# Design review: a minibinder against a Brachyspira hampsonii lipocalin-like protein

The target, a lipocalin-like domain-containing protein from Brachyspira hampsonii: MLKKLLITSLLFTALFTLSCEKLKEAAGTVTGSVTGIESTYAGTWNLDLNNSASQLASSTITINNDGSMVFNYVVGKKNITFASSEILKIGNMYVATHKETVTSTSSSQEVKYSLNMTFNTTVTPNTVEVTYNEGNETDGTYYKGTFIKQ

The starting design, a 94-residue helical minibinder: SKAKELAEVFRELFYATRKEIKELIKETTDPEIKKQLDIYLDNLEAAYNNTPYELRERKENGEGEDDDDKNVKILIRNIQFFLYIKIKVQQLFQ

Structure prediction before any mutation:
Amino acid sequence: MLKKLLITSLLFTALFTLSCEKLKEAAGTVTGSVTGIESTYAGTWNLDLNNSASQLASSTITINNDGSMVFNYVVGKKNITFASSEILKIGNMYVATHKETVTSTSSSQEVKYSLNMTFNTTVTPNTVEVTYNEGNETDGTYYKGTFIKQ
Amino acid sequence: SKAKELAEVFRELFYATRKEIKELIKETTDPEIKKQLDIYLDNLEAAYNNTPYELRERKENGEGEDDDDKNVKILIRNIQFFLYIKIKVQQLFQ
């Protein structure tokens, strides 16, 4: 009961501030349950340094046929795997997140990784615009880049 | 302006949805549902945090590129993503 009331209240609030046509369009694009990256994007995507933050230099994105993805963050010396269940989409935009817990002798901290990806299949080779972020705060540092399908 | 109205909806929808998910995480005892809510919360925050800061910050009226087509597209896409998350959250309880 409380859960349904909260969800219903938020939906009605959005209706007052957003046109009905835009809400119909949004509702139409969220049909079905899709997690992970569609296999049409599977393959290796390499950073285009000319259109990217230098902090992403030499990085790669590998999209697997099972919908999972590996981000090889070379400058950061990290290989981050995003399971298909950690990746959500709307249209050509995907949002991938992954958390790990780093435990020291005196504390335990979470590190959250995220990639926002917007694919562009209207160009050859295909590109993906990426925003990378790590941290637990809404104002964390992030890096932007363009990756090109190989 | 269209971009200004969308930016207000974008911010309001984010904070309202985040609050809802956080409340549900506190109230839910099923560990599988709690885990999925945490994933949805992480995805919601990632979408918001990766949006340009200028679109996230509430500012006094009067300047900027209100009809920048790029900004409108970014805002619409993220509003759609937040609505998608709300639907996924509802599905956890049906």
């Amino acid at each position: 009961m409380l859960k349904k009331l909260l969800i219903t209240s938020l939906l009605f609030t959005a209706l007052f501030t957003l046109s009905c046509e835009k809400l119909k369009e949004a509702a139409g694009t969220v049909t079905g349950s899709v997690t992970g990256i569609e296999s049409t994007y599977a393959g290796t995507w390499n950073l285009d340094l000319n259109n990217s933050a230098s902090q992403l230099a030499s990085s790669t994105i590998t999209i697997n046929n099972d919908g999972s993805m590996v981000f090889n963050y070379v400058v950061g010396k990290k290989n981050i795997t995003f399971a298909s269940s950690e990746i959500l989409k709307i249209g050509n935009m995907y949002v991938a997140t992954h958390k790990e817990t780093v435990t020291s002798t005196s504390s335990s901290q979470e590190v959250k990784y995220s990639l926002n990806m917007t694919f562009n299949t209207t160009v050859t080779p295909n590109t993906v615009e990426v925003t990378y972020n790590e941290g637990n705060e809404t104002d964390g540092t992030y890096y932007k880049g363009t990756f090109i399908k190989q | 302006s269209k971009a200004k109205e969308l930016a207000e909806v974008f911010r309001e929808l984010f904070y309202a949805t985040r609050k809802e998910i956080k409340e549900l995480i506190k109230e839910t005892t099923d560990p599988e549902i709690k885990k999925q809510l945490d994933i949805y919360l992480d995805n919601l925050e990632a979408a918001y945090n990766n949006t340009p800061y200028e679109l996230r910050e509430r500012k006094e009226n009067g300047e900027g590129e209100d009809d920048d087509d790029k900004n409108v597209k970014i805002l619409i896409r993220n509003i759609q993503f937040f609505l998608y998350i709300k639907i996924k959250v509802q599905q956890l309880f049906q």

Binder helix 2 lies across the target's strands, meeting T97, K99 and K112 and, farther along, S114, N116 and T131. Helix 3 covers a hydrophobic patch of target L88, I90, M93 and V95, and joins helix 1 in touching the target's helical N-terminal region.

All structures and binding outcomes here are computer predictions, not measurements. Each step modifies the reference, meaning the best design so far.

## 1. R77->Y

Binder R77, in helix 3, rests against target I90 and M93. Tyrosine here is predicted to destabilize the complex, and the starting design remains the reference. The variant has no reliable pose, so its contacts cannot explain the loss.

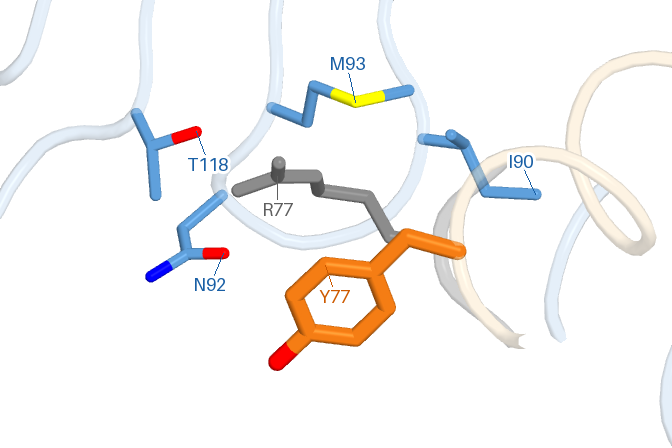
R77->Y near target I90, N92, M93 and T118, with the old side chain gray, the new one orange and target residues blue. Throughout, dashed lines are the polar contacts of just the one model drawn; a bond that most other predictions lack is treated as absent in the text.

## 2. N50->F

In helix 2, binder N50 hydrogen bonds to target S114 and N116 and lies against N116 and T131. The phenylalanine variant is expected to be a far stronger binder and becomes the reference.

The ring spreads over target S114, L115, N116, T131, N133 and Y142, and in a shifted pose binder Y53 meets target Y142. Although largely polar, this strand surface seems to reward broad packing more than the original hydrogen bonds.

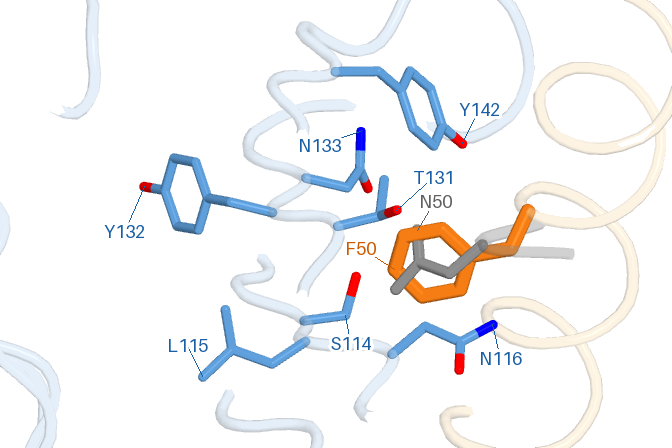
N50->F among target S114, L115, N116, T131, N133 and Y142.

## 3. R77->S

Binder R77, now leaning on target M93, is shortened to serine. The replacement is predicted to be very harmful and is dropped.

Serine only grazes target K22. The binder shifts, gaining contacts with target L11, N136 and T138, but binder N43 loses a hydrogen bond to the target E86 backbone, and binder Q80 and F81 leave target I90 and K89, respectively. Arginine's long, flexible stem may seat helix 3 in a way that neither serine nor a rigid tyrosine can.

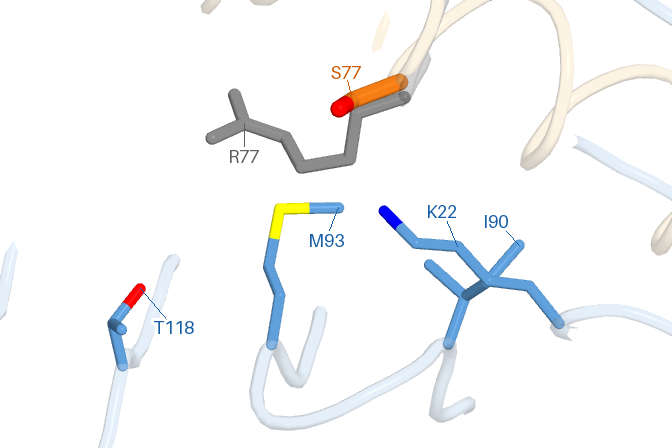
R77->S with target K22, I90, M93 and T118.

## 4. Y84->L and K88->L

In helix 3, binder Y84 brushes target A27, V30, T35 and K89, while binder K88 hydrogen bonds to the target S33 backbone. Together the leucines are predicted to stabilize the complex, and both are carried forward.

The pose shifts and binder L88 settles against target L88. Binder L84 just reaches target K89, which binder F81 no longer contacts. Better coverage of the hydrophobic patch is a likely reason, though neither replacement can be credited alone.

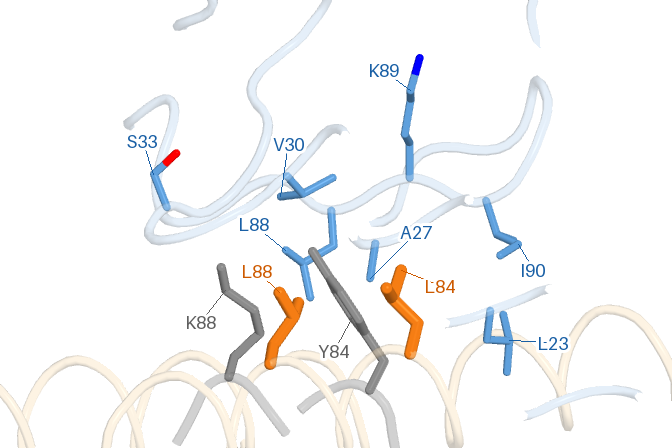
Y84->L and K88->L with target A27, V30, S33, L88, K89 and I90.

## 5. D42->S and Q80->M

Binder D42, in helix 2, touches target T97 and K112 and forms a salt bridge with K99. Binder Q80, in helix 3, contacts target L23 and I90. The pair of replacements is predicted to be harmless but no improvement, so the reference stands.

Serine keeps target T97 and hydrogen bonds to K99, perhaps making up for the salt bridge. Methionine lies against target L18 and I90, and binder F81 regains target K89.

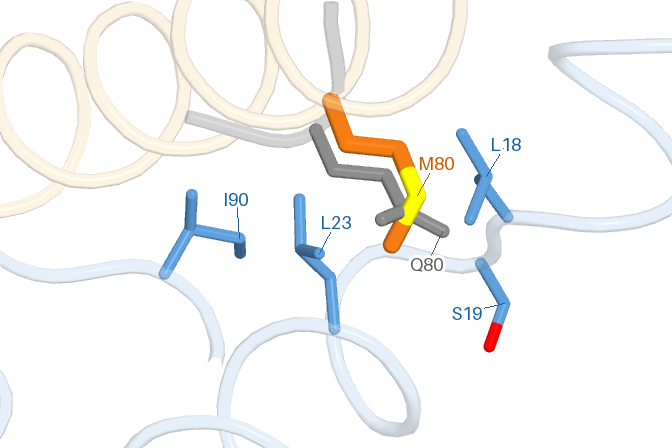
Q80->M beside target L18, S19, L23 and I90.

## 6. Y53->E and R77->V

Binder Y53, in helix 2, sits on target T131 and Y142, and binder R77 on target I90 and M93. This variant is expected to be a much weaker binder and is set aside.

No dependable pose emerges. Losing either the aromatic ring or the long arginine could be responsible, and their effects cannot be separated.

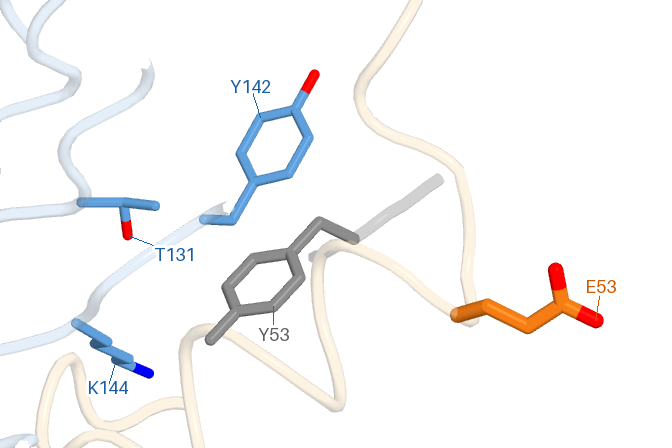
Y53->E, overlaid on the earlier design's pose, with target T131, Y142 and K144.

## 7. Q36->M and F50->M

In helix 2, binder Q36 skims target S85, while binder F50 covers target S114, L115, N116, T131, N133 and Y142. The two methionines are predicted to destabilize the complex and are not kept.

M36 finds no lasting partner. M50 retains most of the ring's contacts, but both it and binder Y53 lose target Y142. This suggests that a flat aromatic at position 50 helps engage Y142, although the replacement at 36 may also contribute.

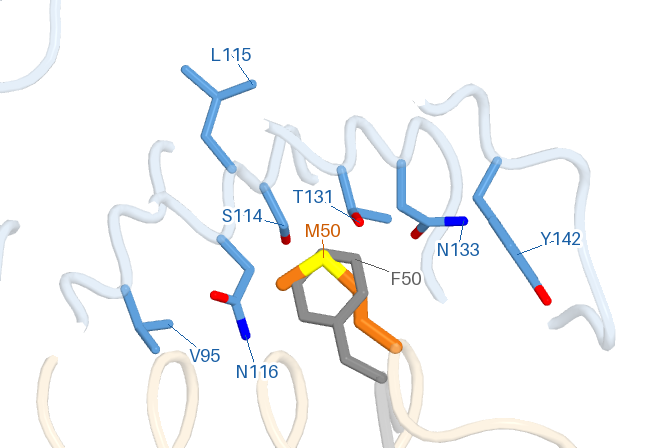
F50->M among target S114, L115, N116, T131, N133 and Y142.

## 8. D38->W and N43->R

Also in helix 2, binder D38 forms a salt bridge with target K99. Binder N43 touches target L88 and hydrogen bonds to T97 and the E86 backbone. Replacing both is predicted to be severely harmful, and the reference is unchanged.

The variant cannot be placed with confidence. Plausibly, removing an acid and adding bulk and positive charge suits this lysine-bearing surface poorly.

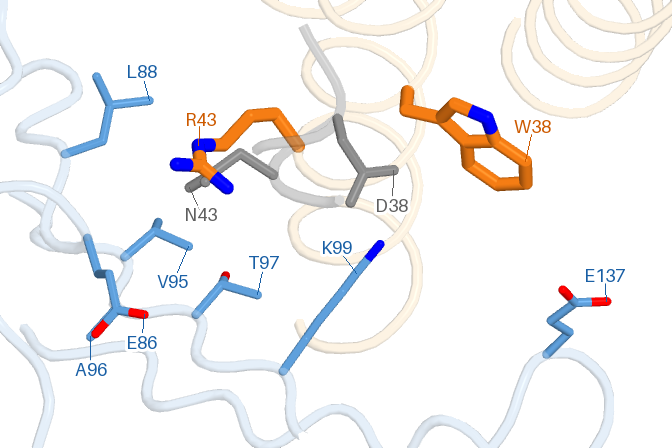
N43->R and D38->W with target E86, L88, T97, K99 and E137.

## 9. D42->Q and Y53->M

Binder D42 pairs with target K99 and touches T97 and K112, while binder Y53 rests on target T131 and Y142. A much weaker binder is expected from these replacements, so neither is retained.

There is no trustworthy pose to inspect. Because step 5 tolerates losing the charge at 42 and step 6 also removes Y53, suspicion falls on the tyrosine's loss, but no variant isolates it.

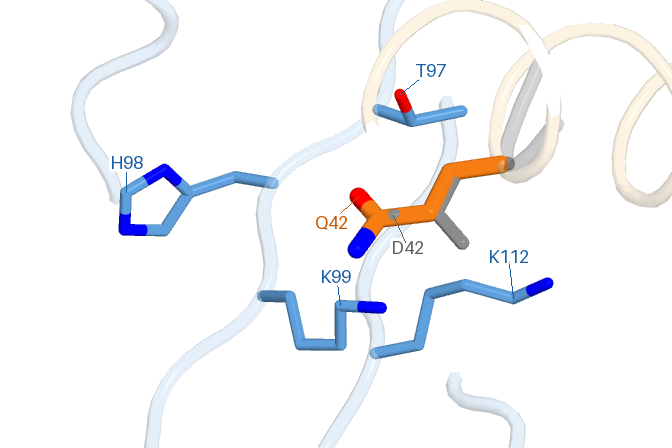
D42->Q, overlaid on the earlier design's pose, with target T97, H98, K99 and K112.

## 10. E8->D

Binder E8, in helix 1, has no persistent contact with the target. Shortening it is predicted to be neutral, and the reference keeps glutamate. Although the pose shifts, aspartate also stays clear of the target and carries the same charge, which probably explains the indifference.

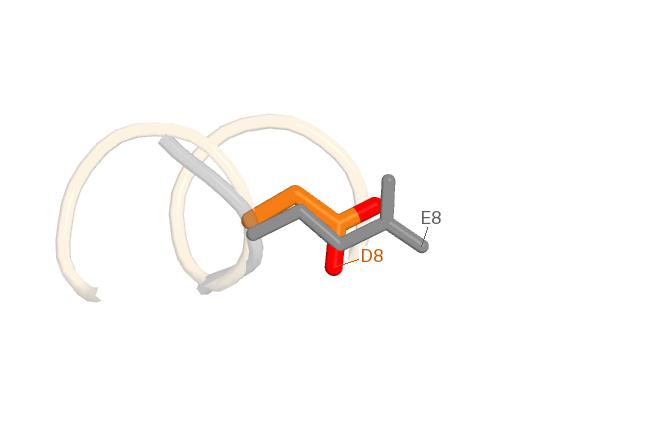
E8->D, with the old binder overlaid on the new pose and no target residue close enough to draw.

## 11. N43->K and Q80->M

Binder N43 hydrogen bonds to target T97 and the E86 backbone and touches target L88. Binder Q80 meets target L23 and I90. Predicted stability stays about the same, and the replacements are not adopted.

Lysine preserves both hydrogen bonds while lying along target E86, L88, V95 and T97, and methionine keeps glutamine's partners. In the shifted pose, gains at target K144 and C20 may offset the loss of binder I39's packing and of the salt bridge between binder E45 and target K112. A positive charge at 43 thus appears tolerable in itself.

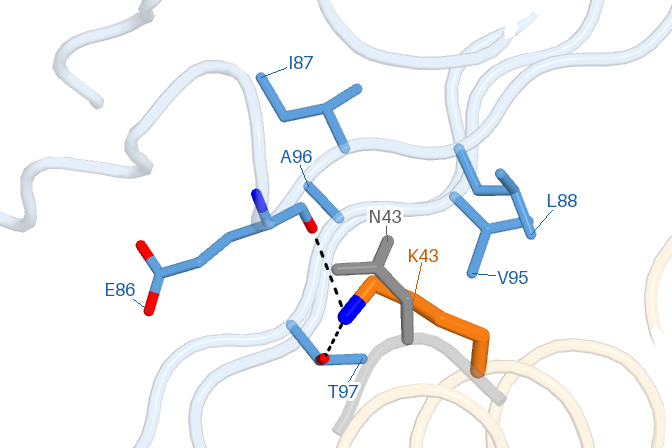
N43->K beside target E86, L88, V95 and T97.

## 12. A16->E and P52->I

Neither binder A16, in helix 1, nor P52, in helix 2, touches the target consistently. The combination is predicted to be helpful and becomes the reference.

The new side chains also lack steady contacts, but the pose shifts and binder R56 gains a salt bridge to target D139. Proline disrupts helical hydrogen bonding, so its removal may let helix 2 sit better. That indirect explanation is tentative, and E16 could share the credit.

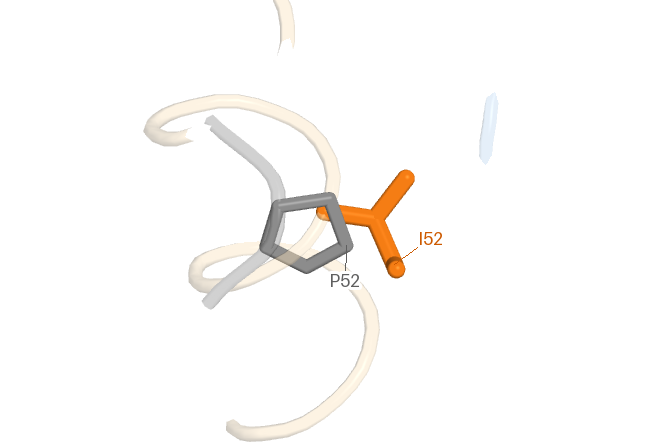
P52->I, with no target residue near enough to be shown.

## 13. I76->L and Q80->V

In helix 3, binder I76 has no regular partner, and Q80 now only brushes target L15, L23 and I90. The variant is expected to bind about as well as the reference, which stays. L76 remains off the interface and V80 rests on target I90. As methionine is also tolerated, position 80 seems undemanding.

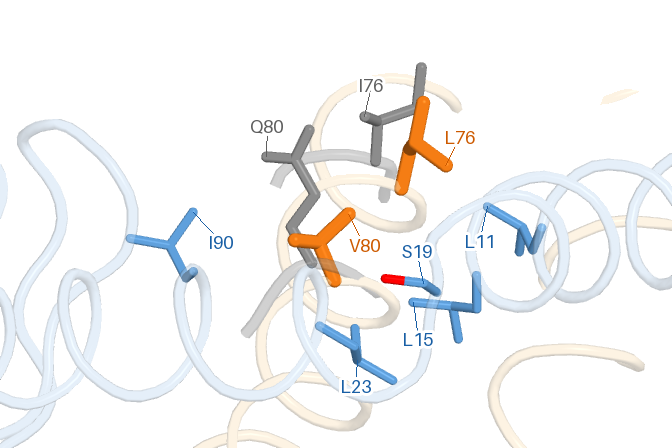
Q80->V and I76->L with target L11, L15, S19, L23 and I90.

## 14. L13->F

Binder L13, in helix 1, makes no sustained target contact. Phenylalanine is predicted to be harmless, without a gain, and is not carried forward. Binder F81 recovers target K89, but the larger ring finds no steady partner, so it probably adds little to the interface.

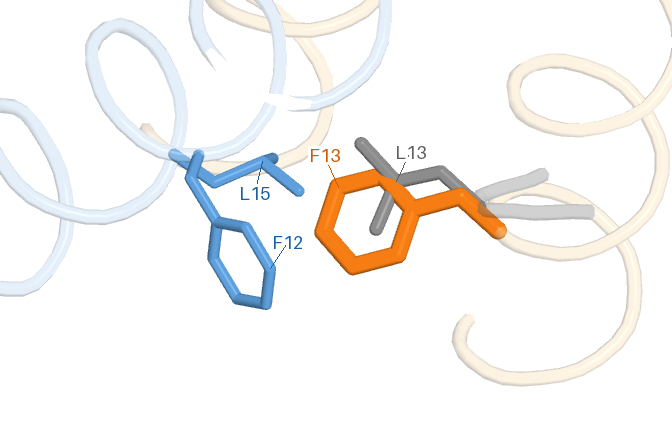
L13->F near target F12 and L15.

## 15. I76->V and I87->F

In helix 3, binder I76 is off the interface, whereas I87 lies against target L23 and K24. These replacements are predicted neither to stabilize nor to destabilize the complex, and the reference holds. Neither new residue keeps a steady contact, suggesting that the packing at 87 is dispensable.

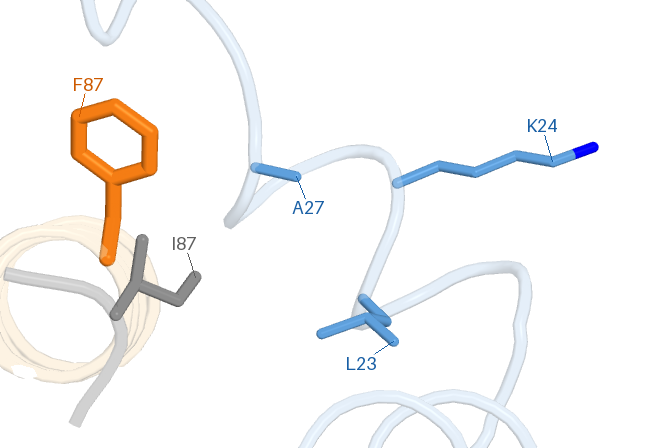
I87->F with target L23, K24 and A27.

## 16. D42->K and Q91->E

Binder D42 now forms salt bridges with target K99 and K112 and touches T97. Binder Q91, in helix 3, grazes target T31. The variant is expected to be a weaker binder and is discarded.

K42 lies against target T97 and K112, bringing its positive charge close to both target lysines, while E91 only skims target V30. Repulsion is the likelier cause, and fits the tolerance of neutral serine at 42, though an effect of E91 is not excluded.

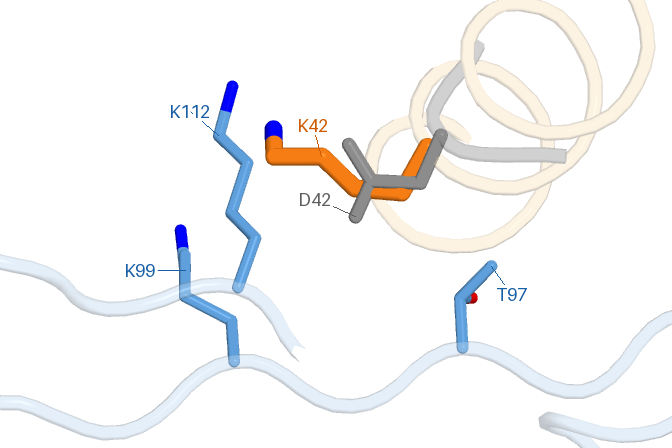
D42->K beside target T97, K99 and K112.

## 17. I76->V and L88->I

Binder I76 has no lasting contact, while binder L88 sits against target V34 and L88. Little change in binding is predicted, and neither replacement is taken up.

V76 stays clear of the target, and I88 touches leucine's partners only lightly. A new backbone hydrogen bond from binder A46 to target N136, and renewed contact between binder F81 and target K89, may compensate.

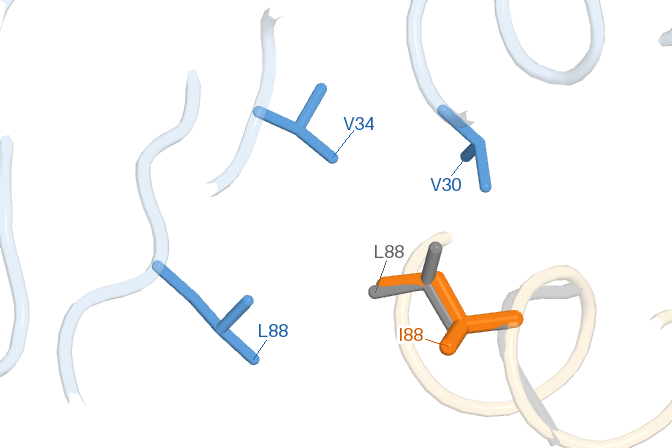
L88->I, with the old binder overlaid on the new pose, near target V30, V34 and L88.

## The final design

The best design overall is the reference from step 12: SKAKELAEVFRELFYETRKEIKELIKETTDPEIKKQLDIYLDNLEAAYNFTIYELRERKENGEGEDDDDKNVKILIRNIQFFLLIKILVQQLFQ

It carries A16->E, N50->F, P52->I, Y84->L and K88->L. Its interface is modelled with confidence, and it is expected to be a far stronger binder than the starting design.

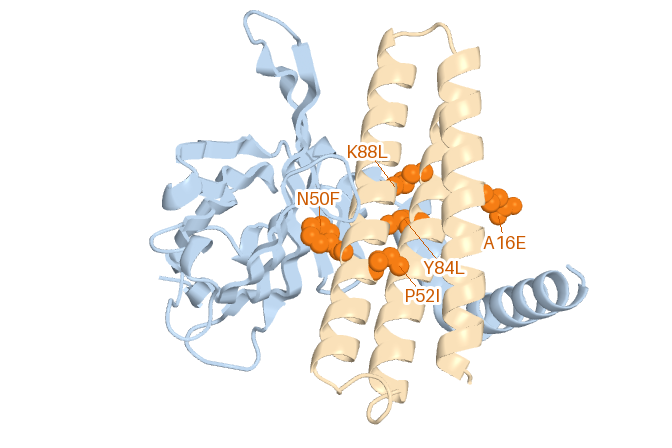
The final complex, with the target pale blue, the binder pale orange and side chains that differ from the start as orange spheres.

## What this target wants from a binder

The predictions favor aromatic residues on helix 2 over the target's strands. Binder F50, spanning the surface from target S114 to Y142, has the clearest support. Y53 beside it also seems worth keeping, although it is only ever replaced alongside another residue. Complementary charges flank these rings: binder D38, D42 and E45 face target K99 and K112, while binder R56 and E57 pair with target D139 and K144. Position 43 appears to suit a side chain that hydrogen bonds to target T97 and the E86 backbone, as asparagine and lysine do.

On helix 3, the predictions favor nonpolar coverage of target V34, L88, I90, M93 and V95 by binder F81, L84, I85 and L88, with arginine retained at 77. Away from the interface, binder E16 and I52 are favored as a pair. Binder positions 8, 13, 76, 80 and 87 accept the replacements tried without predicted benefit.

The changes to avoid, on these predictions, are replacing R77, removing the rings at 50 or 53, putting a positive charge at 42, and combining tryptophan at 38 with arginine at 43.